# Fitting a minibinder to a Chitinophaga DUF6881 protein

The starting design is a 63-residue, three-helix minibinder set against a DUF6881 domain-containing protein from Chitinophaga.

Target: MQYVKIYWLNPEDDRAEIQFSELDDGRFERRKIEIYPDGSFGIADSTFNFGGTALSVEPLPQPDGLDDKSRPVAEILSQKEFEDVWYKYYNFLSS

Starting design: QEEELAENPAFRRFSRAFTRFMQEVQERMREEGASDAEVRAVLYELRQIYNAMKRLWREALSQ

Co-folded model of the target and the binder:
Amino acid sequence: MQYVKIYWLNPEDDRAEIQFSELDDGRFERRKIEIYPDGSFGIADSTFNFGGTALSVEPLPQPDGLDDKSRPVAEILSQKEFEDVWYKYYNFLSS
Amino acid sequence: QEEELAENPAFRRFSRAFTRFMQEVQERMREEGASDAEVRAVLYELRQIYNAMKRLWREALSQ
């Protein structure tokens, strides 16, 4: 598993500005949180989704693509860093 | 498919407004001194409404 935080540049109001993703070895999404400019969120895993977020059926592209100026800023997270964020939002739904 | 719904512009706008509203309701209730149990009960009902709307949107897109 690899864990990433993505900062999306200049998002539309209905698009995430920050994304947290848990990726398997093929870079397919296992868990995902999206944070929007208005402070709302979306969340998804293989069994549920909420807030307009869904797992992609495609692998997440690596950041070293052809057009660096169009790519978002991405950073690697520890498992603990990702899970702290995951349970913050998951607990909102299951409190 | 869930990805098609998530990419629908009208559904995206609805999701932003509704999810933002749920968070505002929680904040307002806590400011007024509501218990955690009272907040959970209201958020549960709001989630059921959201899920019902999502189901209707799914049906409309499948026509």

Every structure and binding effect described here is computed, not measured.

The binder's helix 1 reaches target R15, N49 and S56 through glutamates. Helix 2 lies across the strands carrying target Y36, S40, F41 and F50. Helix 3 runs from the target's C-terminal end, around F92 and L93, to target N49 through G52. Each mutant is made from, and compared with, the best design so far, called the template.

## Along helix 3

If the R47L mutant were built, would it beat the template at binding the target?

Result: Most likely yes, by the prediction. Binder R47 lies against target F50 and L93 and hydrogen-bonds to the L93 backbone. Leucine keeps only the F50 contact, and binder Y50 stops packing against target G51. The contacts alone do not explain the gain, though a nonpolar side chain may suit the phenyl ring's surroundings better than a charged one. R47L joins the template.

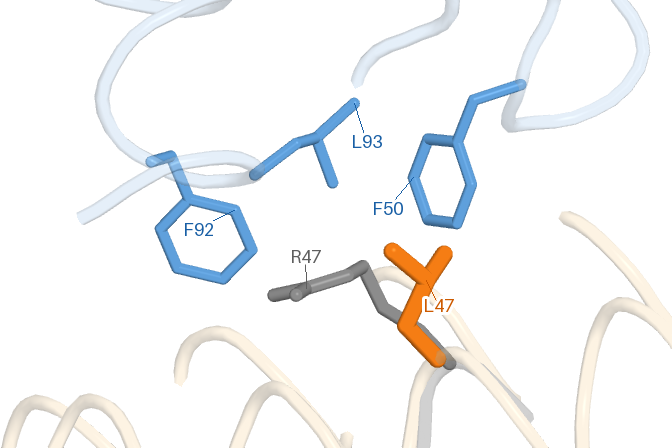
R47L, with the old side chain in gray, the new one in orange, and target F50, F92 and L93 in blue. These views use one predicted model apiece and draw its polar contacts as dashes; a bond that most other predictions lack is treated as absent in the text.

Gain, loss or no change from K54E?

Result: A predicted loss. Binder K54 hydrogen-bonds to both the backbone and side chain of target N49, whereas glutamate finds no lasting partner. Glutamate cannot donate hydrogen bonds as lysine does, which probably accounts for the loss. The template keeps K54.

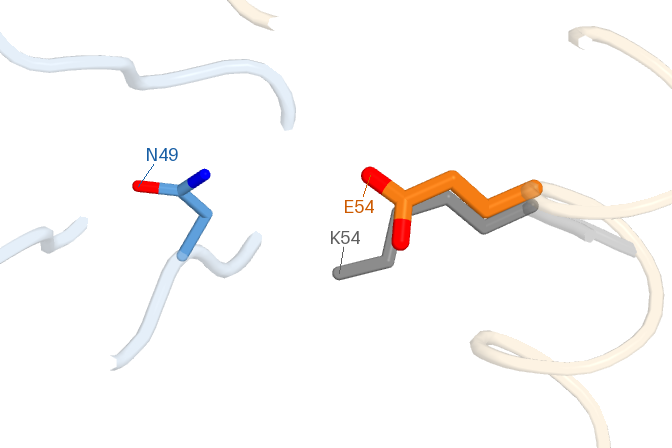
K54E beside target N49.

## The face of helix 2

Would the R20M mutant bind more weakly than the template, or more strongly?

Result: Far more weakly, the prediction says. Binder R20 rests on target D38 and hydrogen-bonds to its backbone. Methionine touches target D38 and S40 without forming that bond, and binder R16 loses its hydrogen bond to target Y36. Packing alone seems a poor substitute for a positive donor beside this acidic loop. R20 stays.

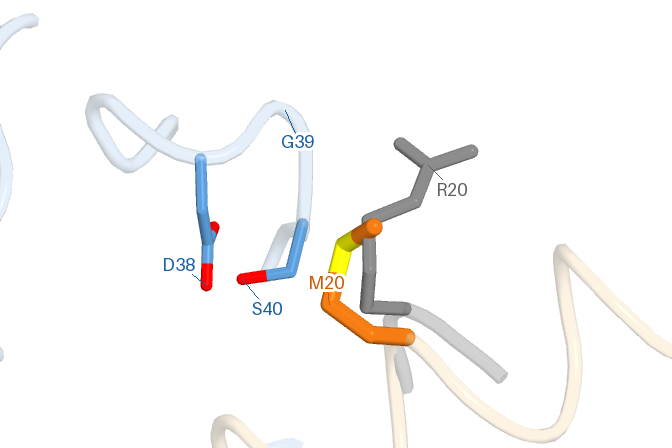
R20M with target D38, G39 and S40.

Is the effect of F11L on affinity enhancing, neutral or detrimental?

Result: Strongly detrimental, as modelled. Binder F11 only grazes target G52, yet with leucine the binder cannot be placed reliably on the target. So light a contact does not explain this; the ring may help support the binder's own helices. F11 stays.

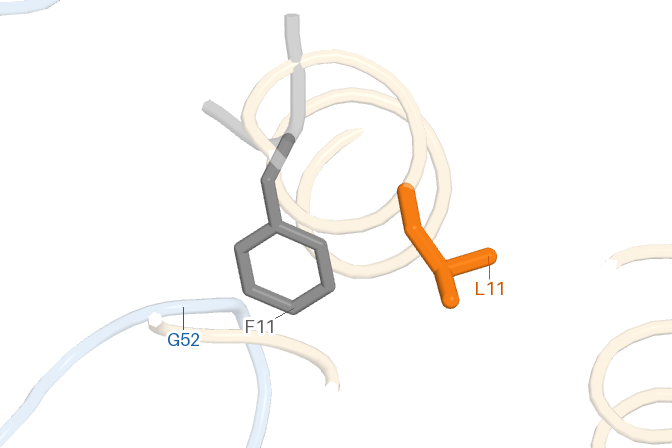
F11L near target G52.

Does R20E favor or disfavor binding?

Result: It is predicted to disfavor binding heavily. Arginine bonds to the backbone of target D38, while the glutamate mutant has no trustworthy bound arrangement. Removing the donor and placing a negative charge beside an aspartate is a plausible cause. The template is unchanged.

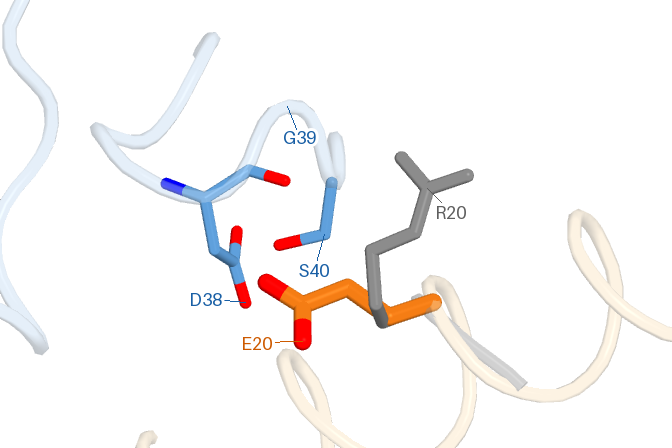
R20E laid onto the earlier design's pose, with target D38, G39 and S40.

Which binds more tightly, the R16L mutant or the template?

Result: The template, by a wide computed margin. Binder R16 lies against target D14 and Y36, and hydrogen-bonds to target Y36, S40 and the backbones of F41 and G51. Leucine is shorter and its side chain makes no hydrogen bonds, which is probably why no convincing complex emerges. R16 stays.

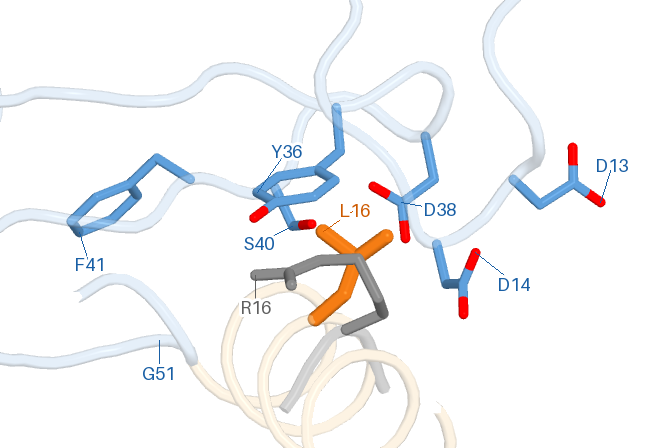
R16L laid onto the earlier design's pose, with target residues including D14, Y36, S40, F41 and G51.

## Helix 1 and the target's loops

Supposing the E2Y mutant were made, would it outdo the template at binding?

Result: Probably not; it is expected to fall far short. Binder E2 hydrogen-bonds to target N49, whereas tyrosine settles against target L55, S56 and V57. Binder E3 loses hold of target S56, and the salt bridge from binder E7 to target R15 disappears. The ring may draw helix 1 out of position. E2 stays.

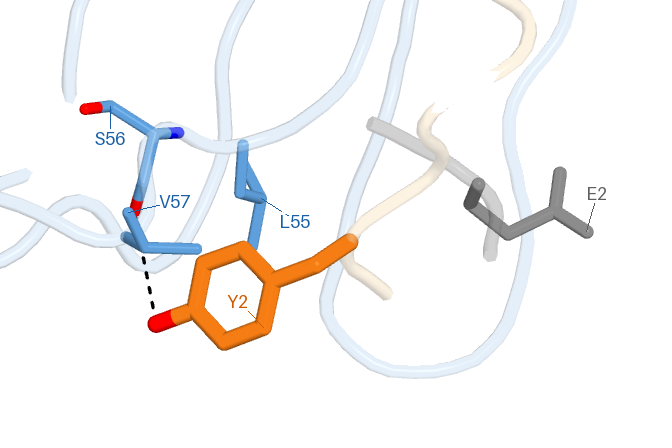
E2Y with the old binder laid onto the new pose, beside target L55, S56 and V57.

Does R20I bring a gain, a loss or no change?

Result: A computed loss. Isoleucine touches target D38 and S40 but gives up arginine's bond to the D38 backbone. Also lost are binder R12's salt bridge to target D14, binder R16's bond to target Y36, and binder Q23's packing against target F41. Like methionine and glutamate, isoleucine lacks the positive donor this site appears to need. R20 remains.

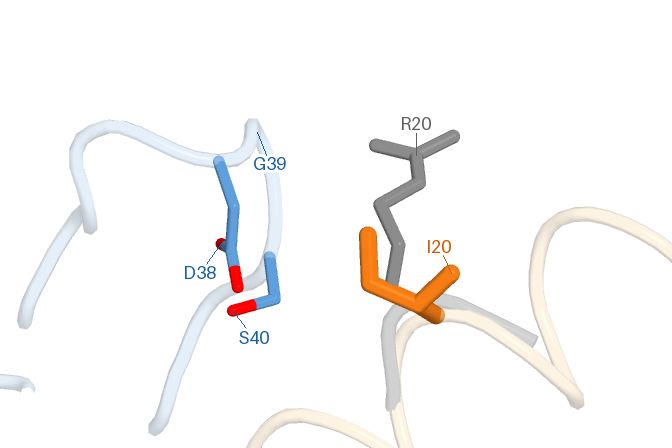
R20I with target D38, G39 and S40.

## The target's C-terminal end

Would R40Y make binding weaker or stronger?

Result: Much weaker, as predicted. Binder R40, on helix 3, meets target S95 and hydrogen-bonds to its backbone. Tyrosine keeps the touch but not the bond, and binder T19 comes away from target S40 and F41. A rigid ring may be less able than flexible arginine to reach a backbone oxygen here. R40 stays.

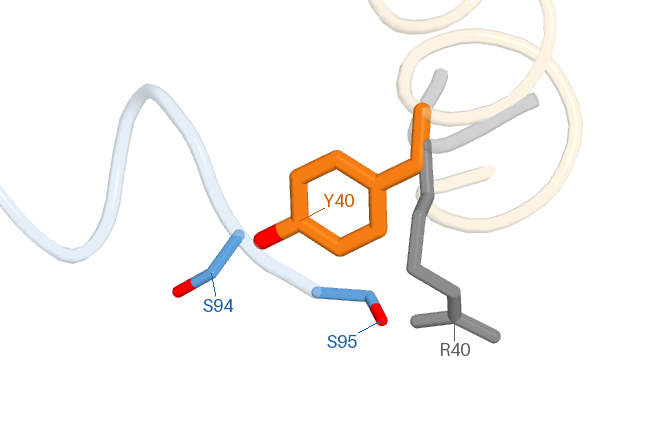
R40Y beside target S94 and S95.

How should Y44D be classed for affinity: enhancing, neutral or detrimental?

Result: Enhancing, by computation. Binder Y44, on helix 3, has no persistent target contact, and aspartate only brushes target L93. Nearby, binder R40 moves its backbone hydrogen bond from target S95 to F92, and binder L47 gains contact with target L93. The benefit therefore looks indirect: a smaller, negative side chain may make room or help orient R40. Y44D joins R47L in the template.

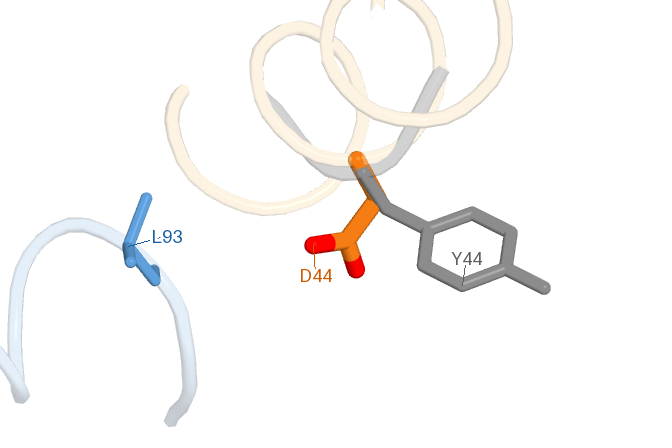
Y44D near target L93.

## The central strands and their flanks

On this template, does K54E favor or disfavor binding?

Result: It disfavors binding in the model. Lysine's hydrogen bonds to target N49 give way to a glancing contact. Binder E3 also loses its bond to target S56, and binder R16 its packing against target D14. The same outcome on both templates supports the need for a donor here. K54 stays.

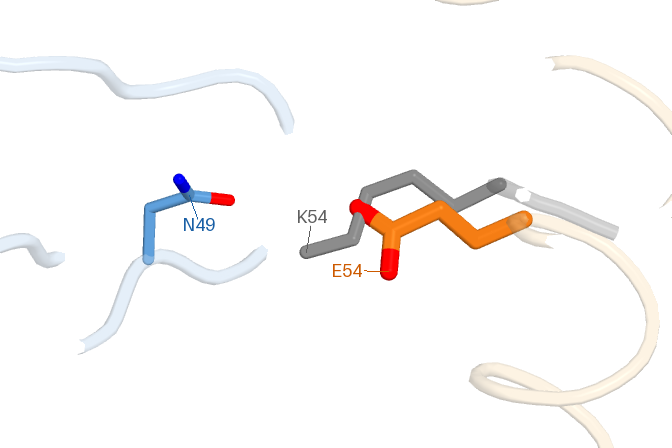
K54E with target N49.

Compare the T19A mutant with the template: which holds the target more tightly?

Result: Neither; their predicted binding looks equivalent. Binder T19, on helix 2, sits against target S40, F41 and F50, while alanine reaches only F50. Threonine's extra contacts apparently bring little net benefit, perhaps because covering its hydroxyl has a cost. The template keeps T19.

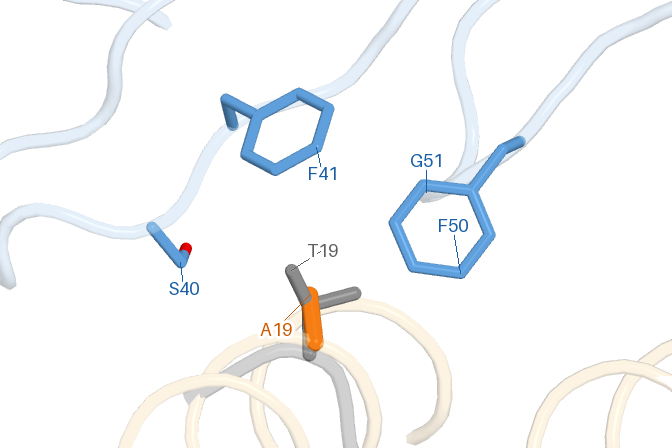
T19A with target S40, F41, F50 and G51.

If built, would the Y50W mutant bind better than the template?

Result: Probably not; they are computed to be about even. Binder Y50, on helix 3, leans on target F50 and hydrogen-bonds to the backbones of target G51 and G52. Tryptophan drops those bonds and lies against both F50 and G51. Its broader ring may repay what the hydroxyl supplied. Y50 stays.

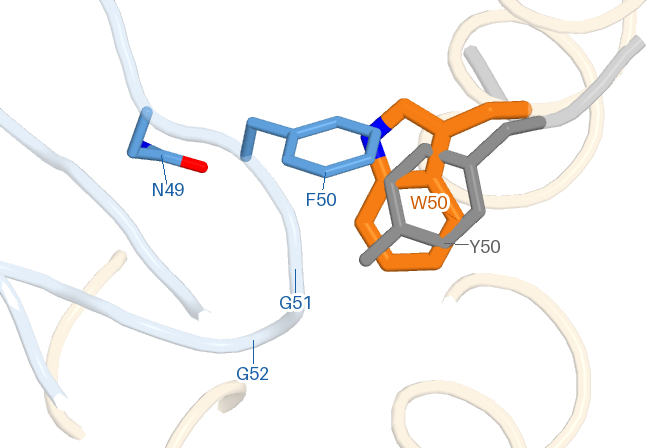
Y50W with target N49, F50, G51 and G52.

Gain, loss or no change from R40Y, now that binder D44 is present?

Result: A large predicted loss. Binder R40 here bonds to the backbone of target F92 and touches target S95; tyrosine retains only the S95 contact. On both templates a backbone hydrogen bond disappears, making it the likeliest common cause. R40 remains.

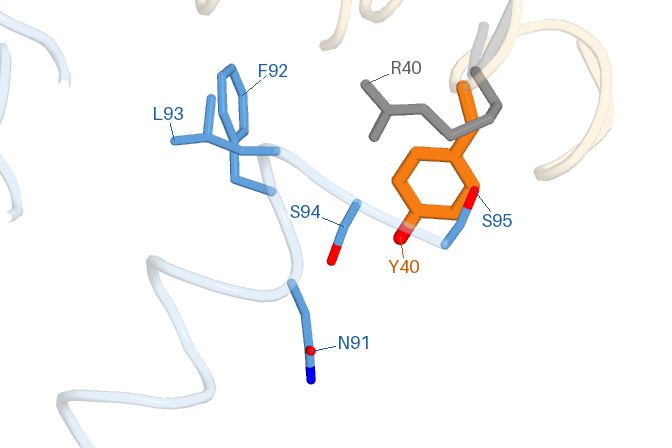
R40Y beside target N91 through S95.

Would the T19V mutant bind more weakly or more strongly than the template?

Result: More strongly, in the prediction. Valine meets the same target residues as threonine: S40, F41 and F50. Binder Y50 regains its packing against target G51, while binder L47 loses contact with target L93. Valine keeps the branched shape but replaces the hydroxyl with a methyl, plausibly suiting the neighboring phenyl rings while filling space that alanine leaves empty. T19V joins the template.

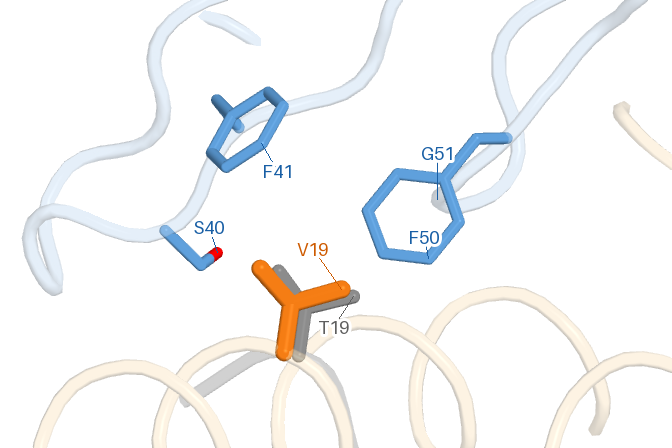
T19V with target S40, F41, F50 and G51.

Is E3T enhancing, neutral or detrimental for affinity?

Result: Neutral, as modelled. Binder E3, on helix 1, lies against target S56 and V57, hydrogen-bonding to S56 and the V57 backbone. Threonine merely skims target L55 and V57. These loop contacts seem to add little, possibly because water competes for the same hydrogen bonds. E3 stays.

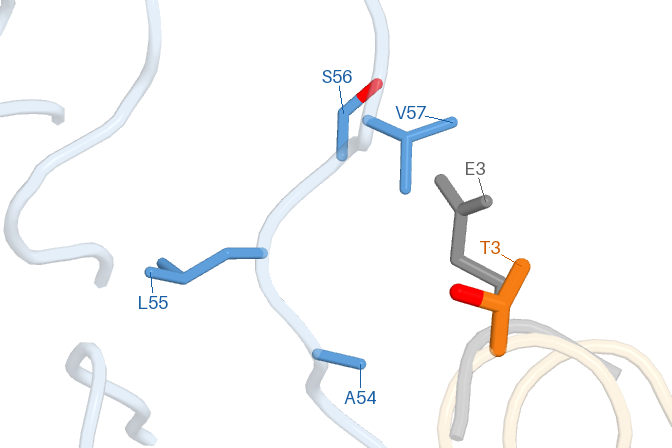
E3T with target A54, L55, S56 and V57.

## The whole interface

The best design carries T19V, Y44D and R47L, and is predicted to bind far better than the starting design, with a confidently modelled interface.

Best design: QEEELAENPAFRRFSRAFVRFMQEVQERMREEGASDAEVRAVLDELLQIYNAMKRLWREALSQ

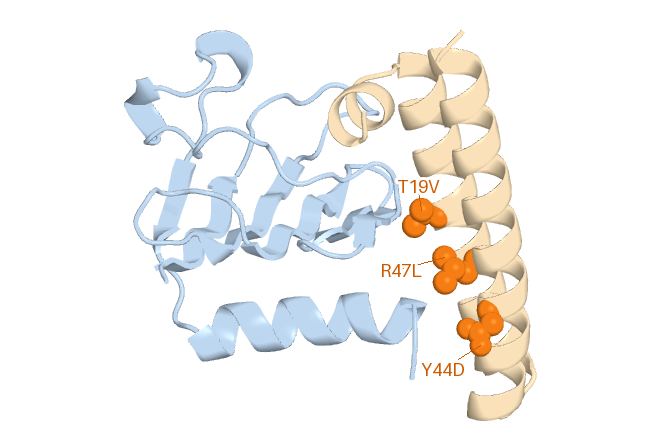
The whole complex, with the target in pale blue, the binder in pale orange, and the side chains from T19V, Y44D and R47L as orange spheres.

The predictions favor long, positive hydrogen-bond donors directed at the target's backbone: binder R16 at target F41 and G51, binder R20 at target D38, binder R40 at target F92, and binder K54 at target N49. Every nonpolar, aromatic or acidic replacement tried at these positions lowers predicted binding.

Around target F50, they favor aliphatic side chains, with valine at binder position 19 and leucine at 47. Binder M22 and L43 extend this nonpolar patch over target F92, though neither is tested. At binder position 44, aspartate is preferred to tyrosine, apparently through its neighbors. Binder position 50 accepts tyrosine or tryptophan, and position 3 glutamate or threonine.

The predictions also favor keeping binder F11, however light its contact looks, and avoiding tyrosine at binder position 2, where new packing comes at the expense of helix 1's polar contacts.